Designing a minibinder against the thioesterase THEM4

The target is acyl-coenzyme A thioesterase THEM4 from Burkholderiales: MEETSYTRHFPPPGFEPYPAISPFMALLGPMYAHKEGDHNITVGLFVQEHHLNHQEIVHGGVAATLADNAMGYQASHALGGPVATVNLAVDYLASIRAGDWLEVRSRIDRKGNRMLFLACMGTVGDRLVFRAHAVFSAVRRRS

The starting design is a 77-residue minibinder: MRDVFFDSPDPGVGTERIRAFLRAIVENYDAESLAEALEYLTEQSPGYAPRSQELLRRAQALMDAGASDDEYLELLA

Predicted structure:
């Protein structure tokens, strides 16, 4: 194989650019999303060196950030308004390395009027690399 | 692998996670938020340790009685 990692930098078919909604999210670099219907989302990230910890695997905070973003997107769209993270728990199941294409797919377990309960899975190919649960609340306007 | 919110191999840790979560809702959110959280966690509760199940039953009893925030915070201290 004479092609190098330098020539592999396109998302899989169906993924479109997913603009950062905040300066913090922009620090991760380019993200992509595959959206279905109004609420379903898979967020994709091509893992690069700036995502890694000193052991050269993806920093747990990067995985948590992607989980919070994917679930938060789905929660806010399902609610029809802004949400705030109440709780986030992440189980780190396998190492993720530079060159991996990471996908984070969210699912709503329960949608209330005030609280939404979500889960997500992070995958590289067929391998489950992390799992997360989150609770979001509707953000109230000033009373 | 844990399939329910706040589950833990250590029952004491799981109970404290539930307690802290519910206390945060009482302190920072509203009664409807607490009702929705209690409903969902109670639905999950067959998978929880007995101490966690008892905590949820007591919180639900307070809700059924129309308890004040102070009464919840006493339970969840």
């Amino acid at each position: 194989m004479e092609e190098t990692s330098y020539t592999r930098h396109f998302p899989p078919p169906g993924f479109e650019p997913y603009p950062a909604i905040s300066p913090f999210m922009a620090l991760l670099g380019p993200m992509y999303a595959h959206k279905e219907g109004d609420h379903n989302i898979t967020v994709g990230l091509f893992v690069q060196e700036h995502h890694l910890n000193h052991q050269e695997i993806v920093h747990g905070g990067v995985a948590a950030t992607l989980a919070d973003n994917a679930m938060g997107y789905q929660a806010s769209h399902a609610l029809g308004g802004p949400v705030a993270t109440v709780n986030l728990a992440v189980d780190y199941l396998a190492s993720i390395r530079a060159g991996d294409w990471l996908e984070v797919r969210s699912r709503i377990d329960r949608k209330g009027n005030r609280m939404l309960f979500l889960a997500c899975m992070g995958t590289v190919g067929d391998r489950l690399v992390f799992r997360a649960h989150a609770v979001f609340s509707a953000v109230r306007r000033r009373s | 692998m844990r399939d329910v919110f706040f589950d833990s191999p250590d029952p004491g840790v799981g109970t404290e996670r539930i307690r802290a979560f519910l206390r945060a809702i009482v302190e920072n959110y509203d009664a409807e938020s607490l009702a929705e959280a209690l409903e969902y966690l109670t639905e999950q509760s067959p998978g929880y340790a007995p101490r966690s199940q008892e905590l949820l039953r007591r919180a639900q009893a307070l809700m059924d009685a129309g308890a004040s925030d102070d009464e919840y915070l006493e339970l969840l201290a």

The target site is a set of strands bearing nonpolar Met115, Phe117 and Val135, along with polar Asn87, charged Arg110 and a loop from Gly112 to Arg114. The binder meets it with two helices, the loop between them and its N-terminal loop. Every residue numbered above 77 here is the target's, and the rest are the binder's.

All structures and binding effects are computed, and none has been measured. Each variant is made from the working design, the best so far, and is compared with it.

What happens with proline in place of Arg2 and phenylalanine in place of Tyr40? Arg2 makes a backbone hydrogen bond to target Arg131, and Tyr40, in the second helix, rests against Arg110 and Phe117.

Result: Predicted binding is improved, and this becomes the working design. Pro2 has no lasting contact, while Phe40 keeps the tyrosine's partners and adds Asp109. Binder Phe5 gains Asp109 and Leu118. A less polar ring may settle better beside Phe117, though either mutation could be responsible.

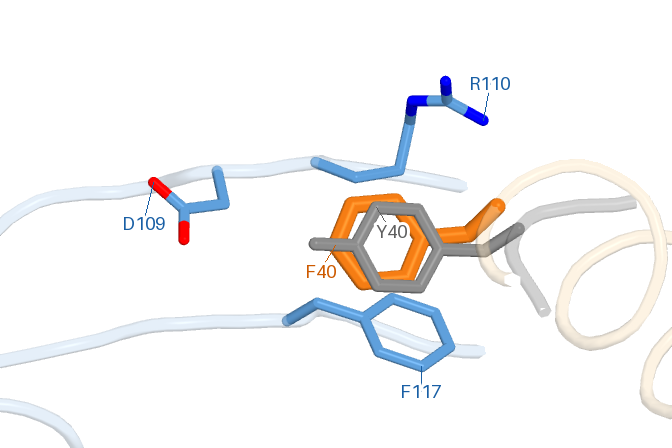
Phenylalanine in place of Tyr40 near Asp109, Arg110 and Phe117, with the old side chain gray, the new one orange and target residues blue. The close-ups each come from a single predicted structure, whose polar contacts are dashed; the text goes by what most predictions agree on, which may be fewer bonds.

How does the binder fare with tyrosine in place of Asn28 and methionine in place of Glu36? Asn28, in the first helix, hydrogen-bonds to target Arg141 and Arg142. Glu36, in the second, bonds to the backbone of Asn113, Arg114 and Met115.

Result: The variant is predicted to bind far more weakly. Tyr28 makes a backbone bond to Arg140, and Met36 lies against Arg110, Met115 and Phe117. Methionine cannot reproduce a carboxylate's hold on backbone amides, which probably accounts for part of the loss.

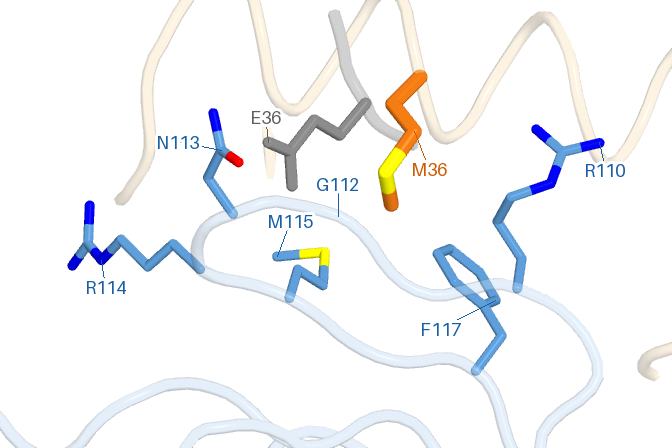
Methionine in place of Glu36, with target Arg110, Gly112 to Met115, and Phe117.

What follows from serine in place of Phe5 and phenylalanine in place of Tyr29? Both are loop residues. Phe5 sits among target Asp109, Phe117, Leu118, His133 and Val135, while Tyr29 touches Val86, Met115, Ser137, Val139 and Arg141 and makes a backbone bond to Arg142.

Result: Predicted binding is greatly reduced. The binder moves, Ser5 only grazes His133, and Phe29 meets Ala84, Val86 and Ser137, its backbone now bonding to Arg140. Serine seems too small and polar to cover the patch the ring vacates.

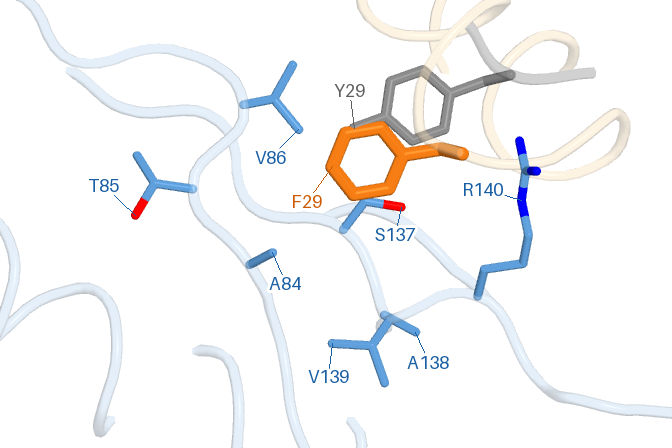
Phenylalanine in place of Tyr29, with target Ala84, Val86, Ser137 and Arg140.

What about glutamate in place of Phe5 and isoleucine in place of Tyr29? The existing rings cover the target's Phe117 patch and the surface around Ser137, respectively.

Result: The pair is computed to be strongly unfavorable. In an altered pose, Glu5 lies near the like charge of target Asp91, and Ile29 reaches only Val86. Repulsion and lost aromatic surface both plausibly contribute.

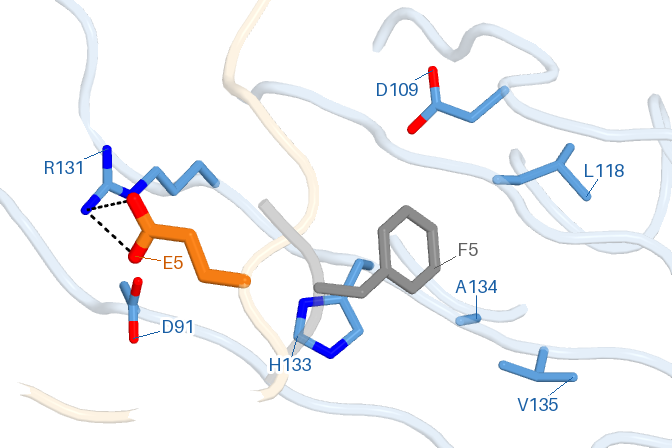
Glutamate in place of Phe5, with target Asp91, Asp109, Leu118, His133 and Val135.

What is the effect of aspartate in place of Glu32 and tyrosine in place of Glu36? From the second helix, Glu32 forms a salt bridge with target Arg114, and Glu36 holds the backbone around it.

Result: These mutations are expected to hurt badly. No reliable placement of the binder emerges, so new contacts cannot be read. A bulky ring may fit poorly where a carboxylate sits against the loop.

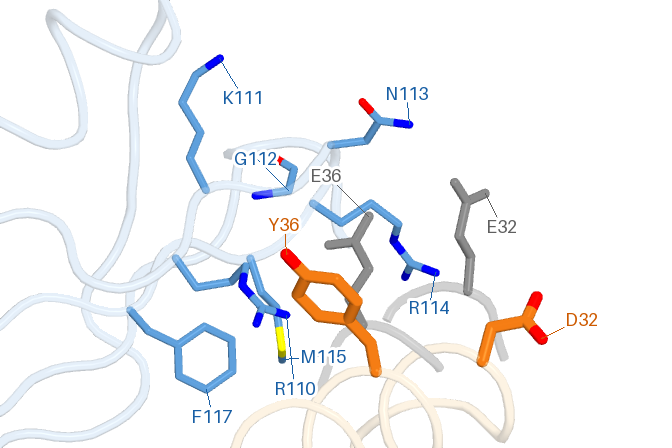
Tyrosine in place of Glu36 and aspartate in place of Glu32, with target Arg110 to Met115 and Phe117.

How do serine in place of Val4 and asparagine in place of Phe6 compare? In the N-terminal loop, Val4 brushes target His133 and Phe6 leans on Asn87.

Result: Predicted binding drops sharply. Ser4 hydrogen-bonds to His133, but Asn6 finds no stable partner, the binder is displaced, and Phe5 leaves Asp109, Phe117 and Leu118. The nonpolar neighbors of Phe5 may help hold its ring in position.

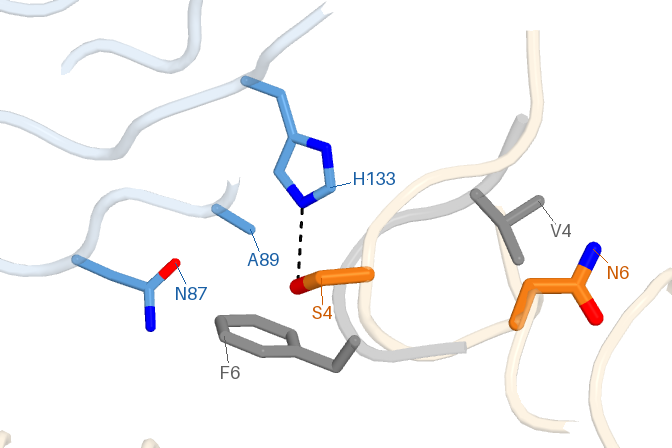
Serine in place of Val4 and asparagine in place of Phe6, with target Asn87, Ala89 and His133 and the old binder overlaid on the new pose.

What comes of arginine in place of Tyr29 and aspartate in place of Glu36? Tyr29 spans target Val86, Met115, Ser137, Val139 and Arg141, and Glu36 bonds to the backbone from Asn113 to Met115.

Result: Much weaker binding is predicted. Asp36 preserves those bonds, whereas Arg29 merely skims Arg140, and binder Val26 and Asn28 lose their backbone bonds to Arg142. This points toward position 29, without isolating it.

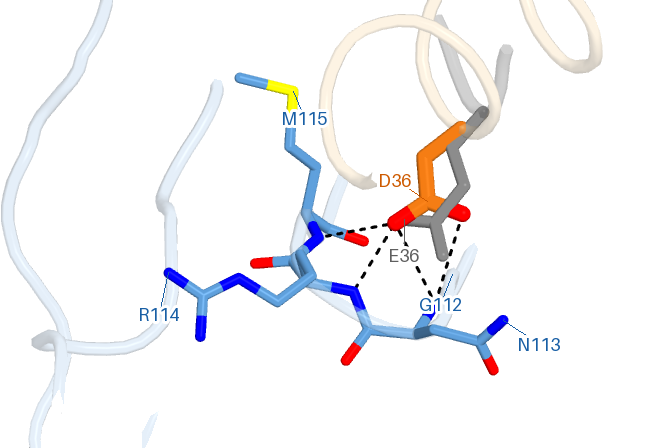
Aspartate in place of Glu36, with target Gly112, Asn113, Arg114 and Met115.

What do two added hydroxyls do, with tyrosine in place of Phe5 and tyrosine in place of Phe40? Both phenylalanines touch target Asp109 and Phe117.

Result: The change is computed to be highly unfavorable. Tyr40 keeps the same partners, but Tyr5 leaves Phe117, hydrogen-bonds to Asn87 and lies against Ala89 and His133. Its hydroxyl probably favors a polar partner over the largely nonpolar patch.

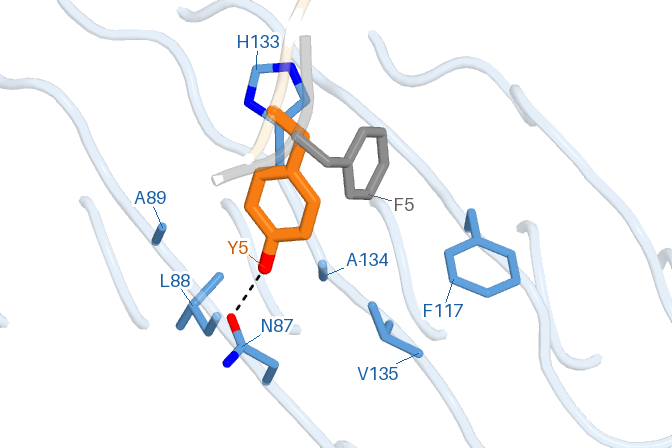
Tyrosine in place of Phe5, with target Asn87, Ala89, Phe117 and His133.

What happens with tryptophan in place of Asp3 and tryptophan in place of Phe5? In the working design, Asp3 forms a salt bridge with target Arg107, and Phe5 occupies the Phe117 patch.

Result: Predicted binding is reduced. The binder repositions so that Trp3 covers Phe117, Leu118, His133 and Val135 and hydrogen-bonds to Asp109, leaving Trp5 on Ala89. Refilling the patch may limit the damage, but Phe6 loses Asn87 and Tyr29 loses Arg141 and Arg142.

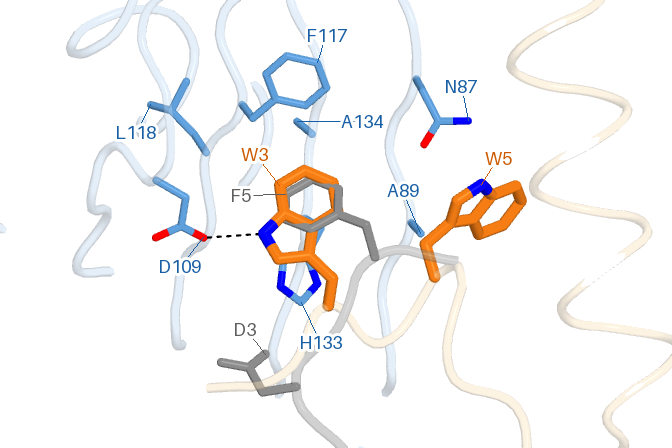
Tryptophan in place of both Asp3 and Phe5, with target Ala89, Asp109, Phe117 and His133 and the old binder overlaid on the new pose.

How does the binder respond to isoleucine in place of Met1 and isoleucine in place of Glu39? Met1 has no persistent contact, and Glu39, in the second helix, just reaches target Arg110.

Result: The pair is expected to hurt considerably, and the binder's position becomes uncertain. Removing an acid near Arg110 may matter, but such sparse contacts do not explain so large a loss.

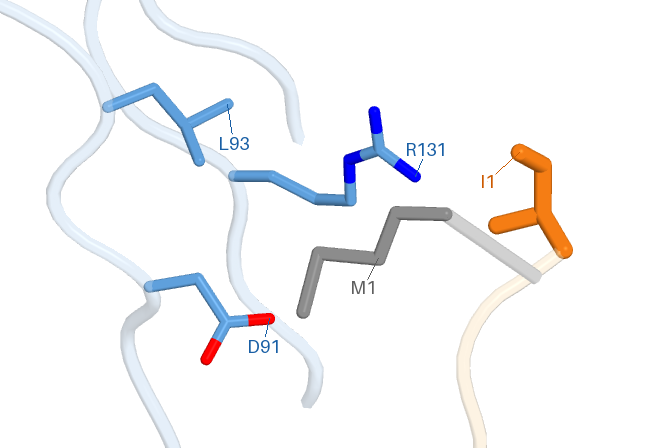
Isoleucine in place of Met1, overlaid on the earlier design's pose, with target Asp91, Leu93 and Arg131.

What about glutamine in place of Phe5 and glutamate in place of Phe40? The two rings share target Phe117 and Asp109, and Phe40 also meets Arg110.

Result: This variant is predicted to bind much more weakly, with no dependable pose to inspect. Likely causes are the loss of nonpolar cover for Phe117 and an acid introduced near Asp109.

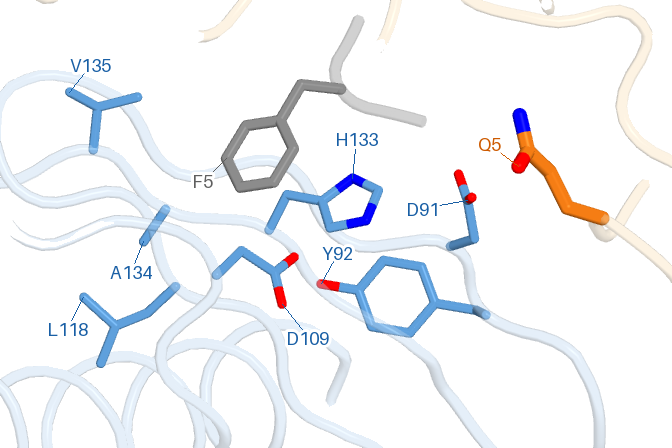
Glutamine in place of Phe5, overlaid on the earlier design's pose, with target Asp109, Leu118, His133 and Val135.

What is the effect of glutamate in place of Asp3 and phenylalanine in place of Tyr29? Asp3 pairs with target Arg107, and Tyr29 reaches from Val86 to the loop bearing Arg142.

Result: Predicted binding is greatly reduced. Glu3 touches His133 but approaches negatively charged Asp91. Phe29 keeps Val86 and Ser137, and its backbone again bonds to Arg140 as Val26 and Asn28 release Arg142. The repeat suggests that the tyrosine hydroxyl helps organize this region.

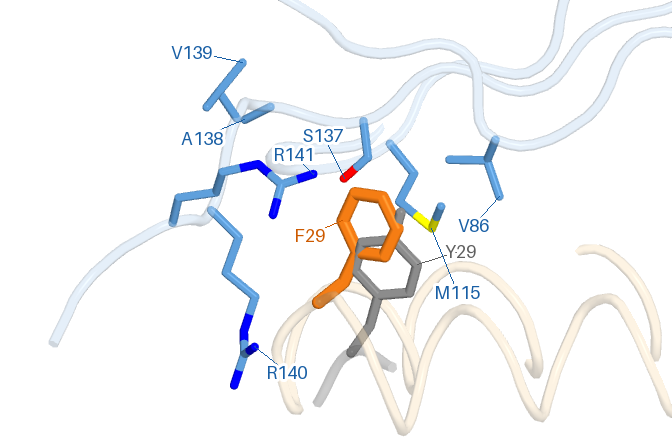
Phenylalanine in place of Tyr29, with target Val86, Met115 and Ser137 to Arg141.

What follows from methionine in place of Phe5 and tyrosine in place of Phe6? Phe5 fills the target's Phe117 patch, and Phe6 rests on Asn87.

Result: The combination is computed to be very unfavorable. Tyr6 adds a hydrogen bond to Asn87, but Met5 retains only His133 and Val135, and binder Phe21 loses Phe117. Nonpolar character alone appears insufficient at position 5, where a flat ring covers more of the target.

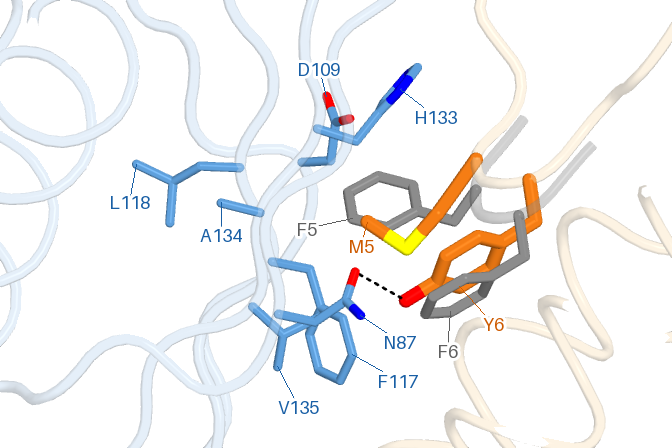
Methionine in place of Phe5 and tyrosine in place of Phe6, with target Asn87, Phe117, His133 and Val135.

How do asparagine in place of Asp3 and leucine in place of Tyr29 fare? Asp3 has its salt bridge to target Arg107, and Tyr29 its broad contact around Ser137 and Val139.

Result: Far weaker binding is expected. Asn3 meets His133, Leu29 keeps only Met115 and Ser137, and the binder slides, taking Phe5 off Asp109, Phe117 and Leu118. Leucine probably lacks the reach of tyrosine, and the lost salt bridge may add to the cost.

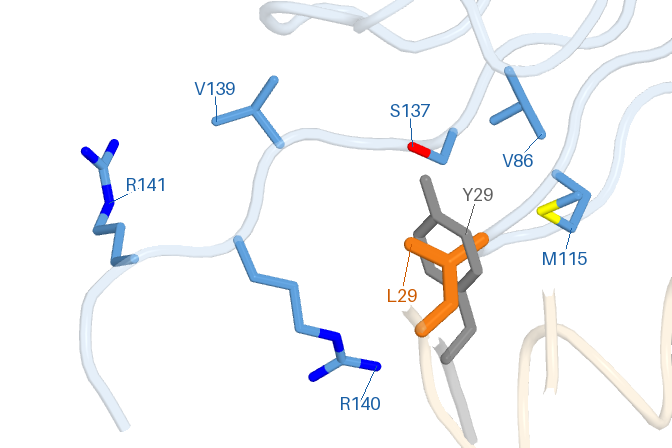
Leucine in place of Tyr29, with target Val86, Met115, Ser137 and Val139.

What comes of glutamine in place of Ala24 and serine in place of Ala37? Ala24, in the first helix, has no regular partner, and Ala37, in the second, lightly touches target Phe117.

Result: The variant is predicted to bind more tightly and becomes the working design. Gln24 hydrogen-bonds to Asn87 and the backbone of Val86, Ser37 brushes Met115 and Phe117, and Phe6 gains Val135. Glutamine plausibly bridges a gap that alanine cannot, although neither mutation is tested alone.

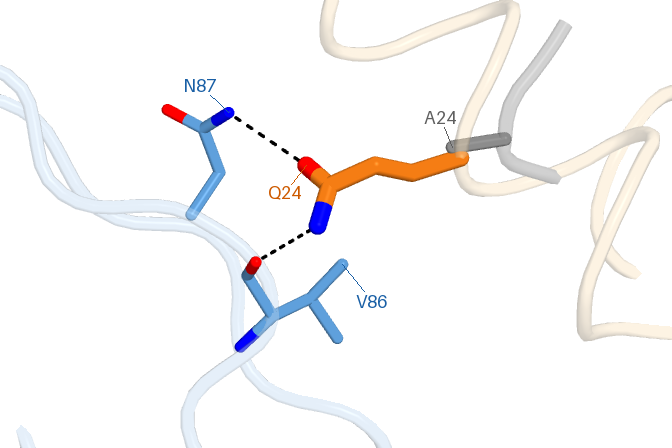
Glutamine in place of Ala24, with target Val86 and Asn87.

What happens with leucine in place of Phe6 and tryptophan in place of Arg17? Phe6 now touches target Asn87, Ala89, His133 and Val135. Arg17, in the first helix, meets Ala89 and forms a salt bridge with Asp91.

Result: Predicted binding is reduced. Trp17 hydrogen-bonds to Asn87 and lies against Val135, but Leu6 makes no lasting contact and Phe5 loses Leu118 and Val135. The indole apparently fails to make up for the missing phenyl ring and charge pair.

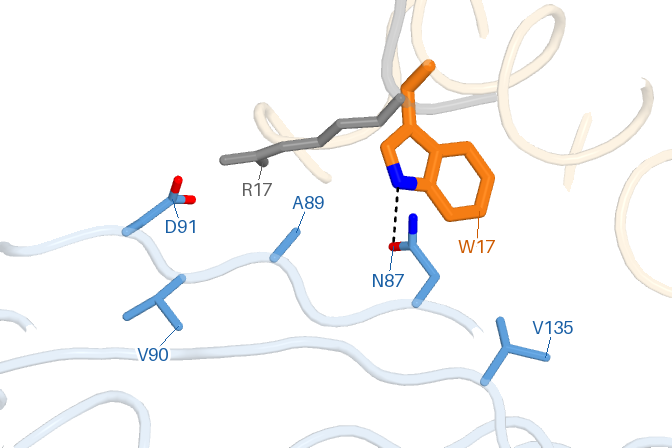
Tryptophan in place of Arg17, with target Asn87, Ala89, Asp91 and Val135.

What about glycine in place of Phe6 and histidine in place of Tyr29? Phe6 lies across the target strands at Asn87 and Val135, and Tyr29 covers the area around Ser137.

Result: The mutations are expected to hurt severely. The binder sits differently, with Gly6 in faint contact with Arg107 and His29 with Val86 and Ser137. Phe5 loses Phe117, Leu118 and His133. Glycine may loosen the N-terminal loop, while histidine offers a smaller, more polar ring.

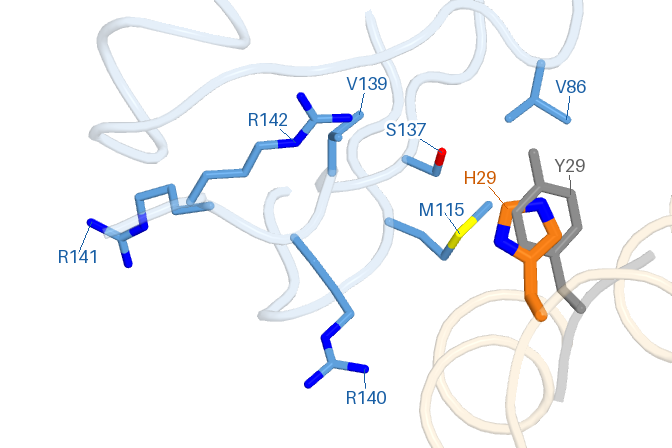
Histidine in place of Tyr29, with target Val86, Met115, Ser137 and Val139 to Arg142.

How does the binder respond to arginine in place of Glu27 and aspartate in place of Glu39? Glu27, in the first helix, makes a backbone bond to target Arg142, and Glu39 has only a glancing contact with Arg110.

Result: The pair is computed to be favorable and joins the working design. Asp39 forms a salt bridge with Arg110, while Arg27 only grazes Arg142 and Phe6 gives up Ala89, His133 and Val135. The shorter acid may present its charge better, though its share of the gain is unknown.

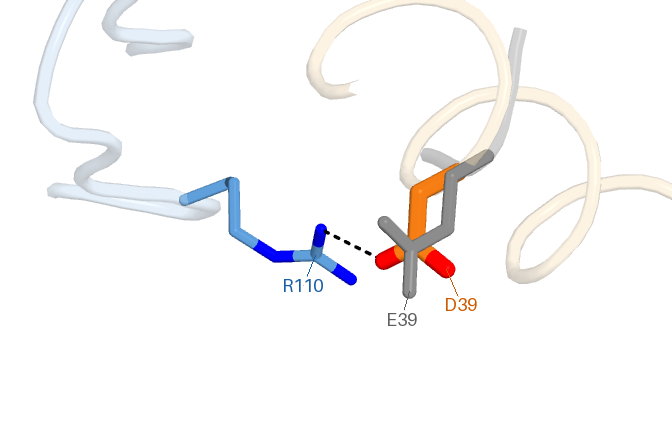
Aspartate in place of Glu39, with target Arg110.

What is the effect of histidine in place of Phe6 and isoleucine in place of Gln24? At this stage Phe6 rests on target Asn87, and Gln24 only brushes Val86.

Result: Predicted binding falls steeply. Ile24 stays in marginal contact with Val86, His6 has no stable partner, and Phe5 comes away from Asp109, Phe117 and Leu118. This again suggests that Phe6 supports its neighbor.

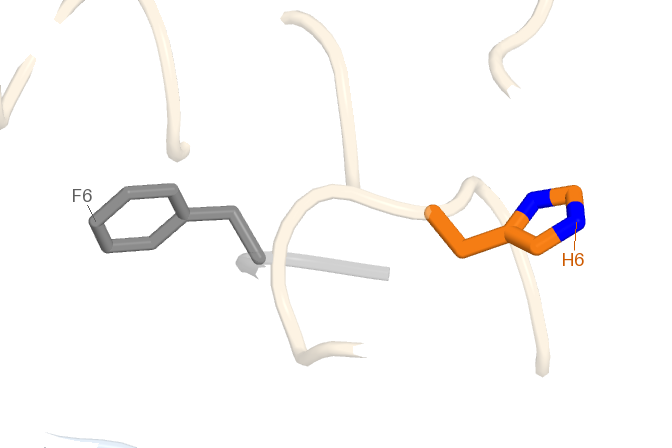
Histidine in place of Phe6, with the old binder overlaid on the new pose.

The best design overall carries Pro2, Gln24, Arg27, Ser37, Asp39 and Phe40. It has a confidently modelled interface and is predicted to bind far more tightly than the starting design.

Its sequence is: MPDVFFDSPDPGVGTERIRAFLRQIVRNYDAESLAESLDFLTEQSPGYAPRSQELLRRAQALMDAGASDDEYLELLA

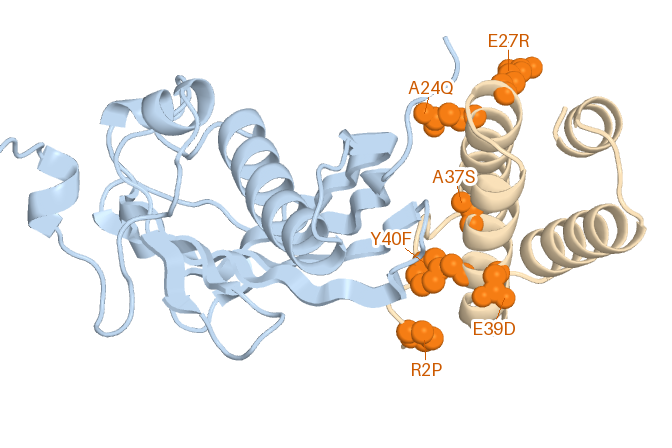
The whole final complex, with the target pale blue, the binder pale orange and side chains that differ from the start as orange spheres.

The predictions favor phenylalanine at binder positions 5 and 40 around target Phe117, with Phe21 alongside and Phe6 apparently steadying the N-terminal loop. They favor tyrosine at 29, against Ser137 and Val139, with backbone bonds from this part of the binder to Arg142. On the second helix they favor acids: Glu36 for the backbone of Asn113 to Met115, and Asp39 and Glu43 for Arg110. Glutamine at 24 may help, although its hydrogen bonds do not persist.

Because the mutations come in pairs, these preferences are inferences. The predictions argue against replacing Phe5, Phe6 or Tyr29, even with close relatives, against removing the carboxylate at 36, and against bringing acids near target Asp91. In these models, a new hydrogen bond does not make up for moving Phe5 off its nonpolar patch.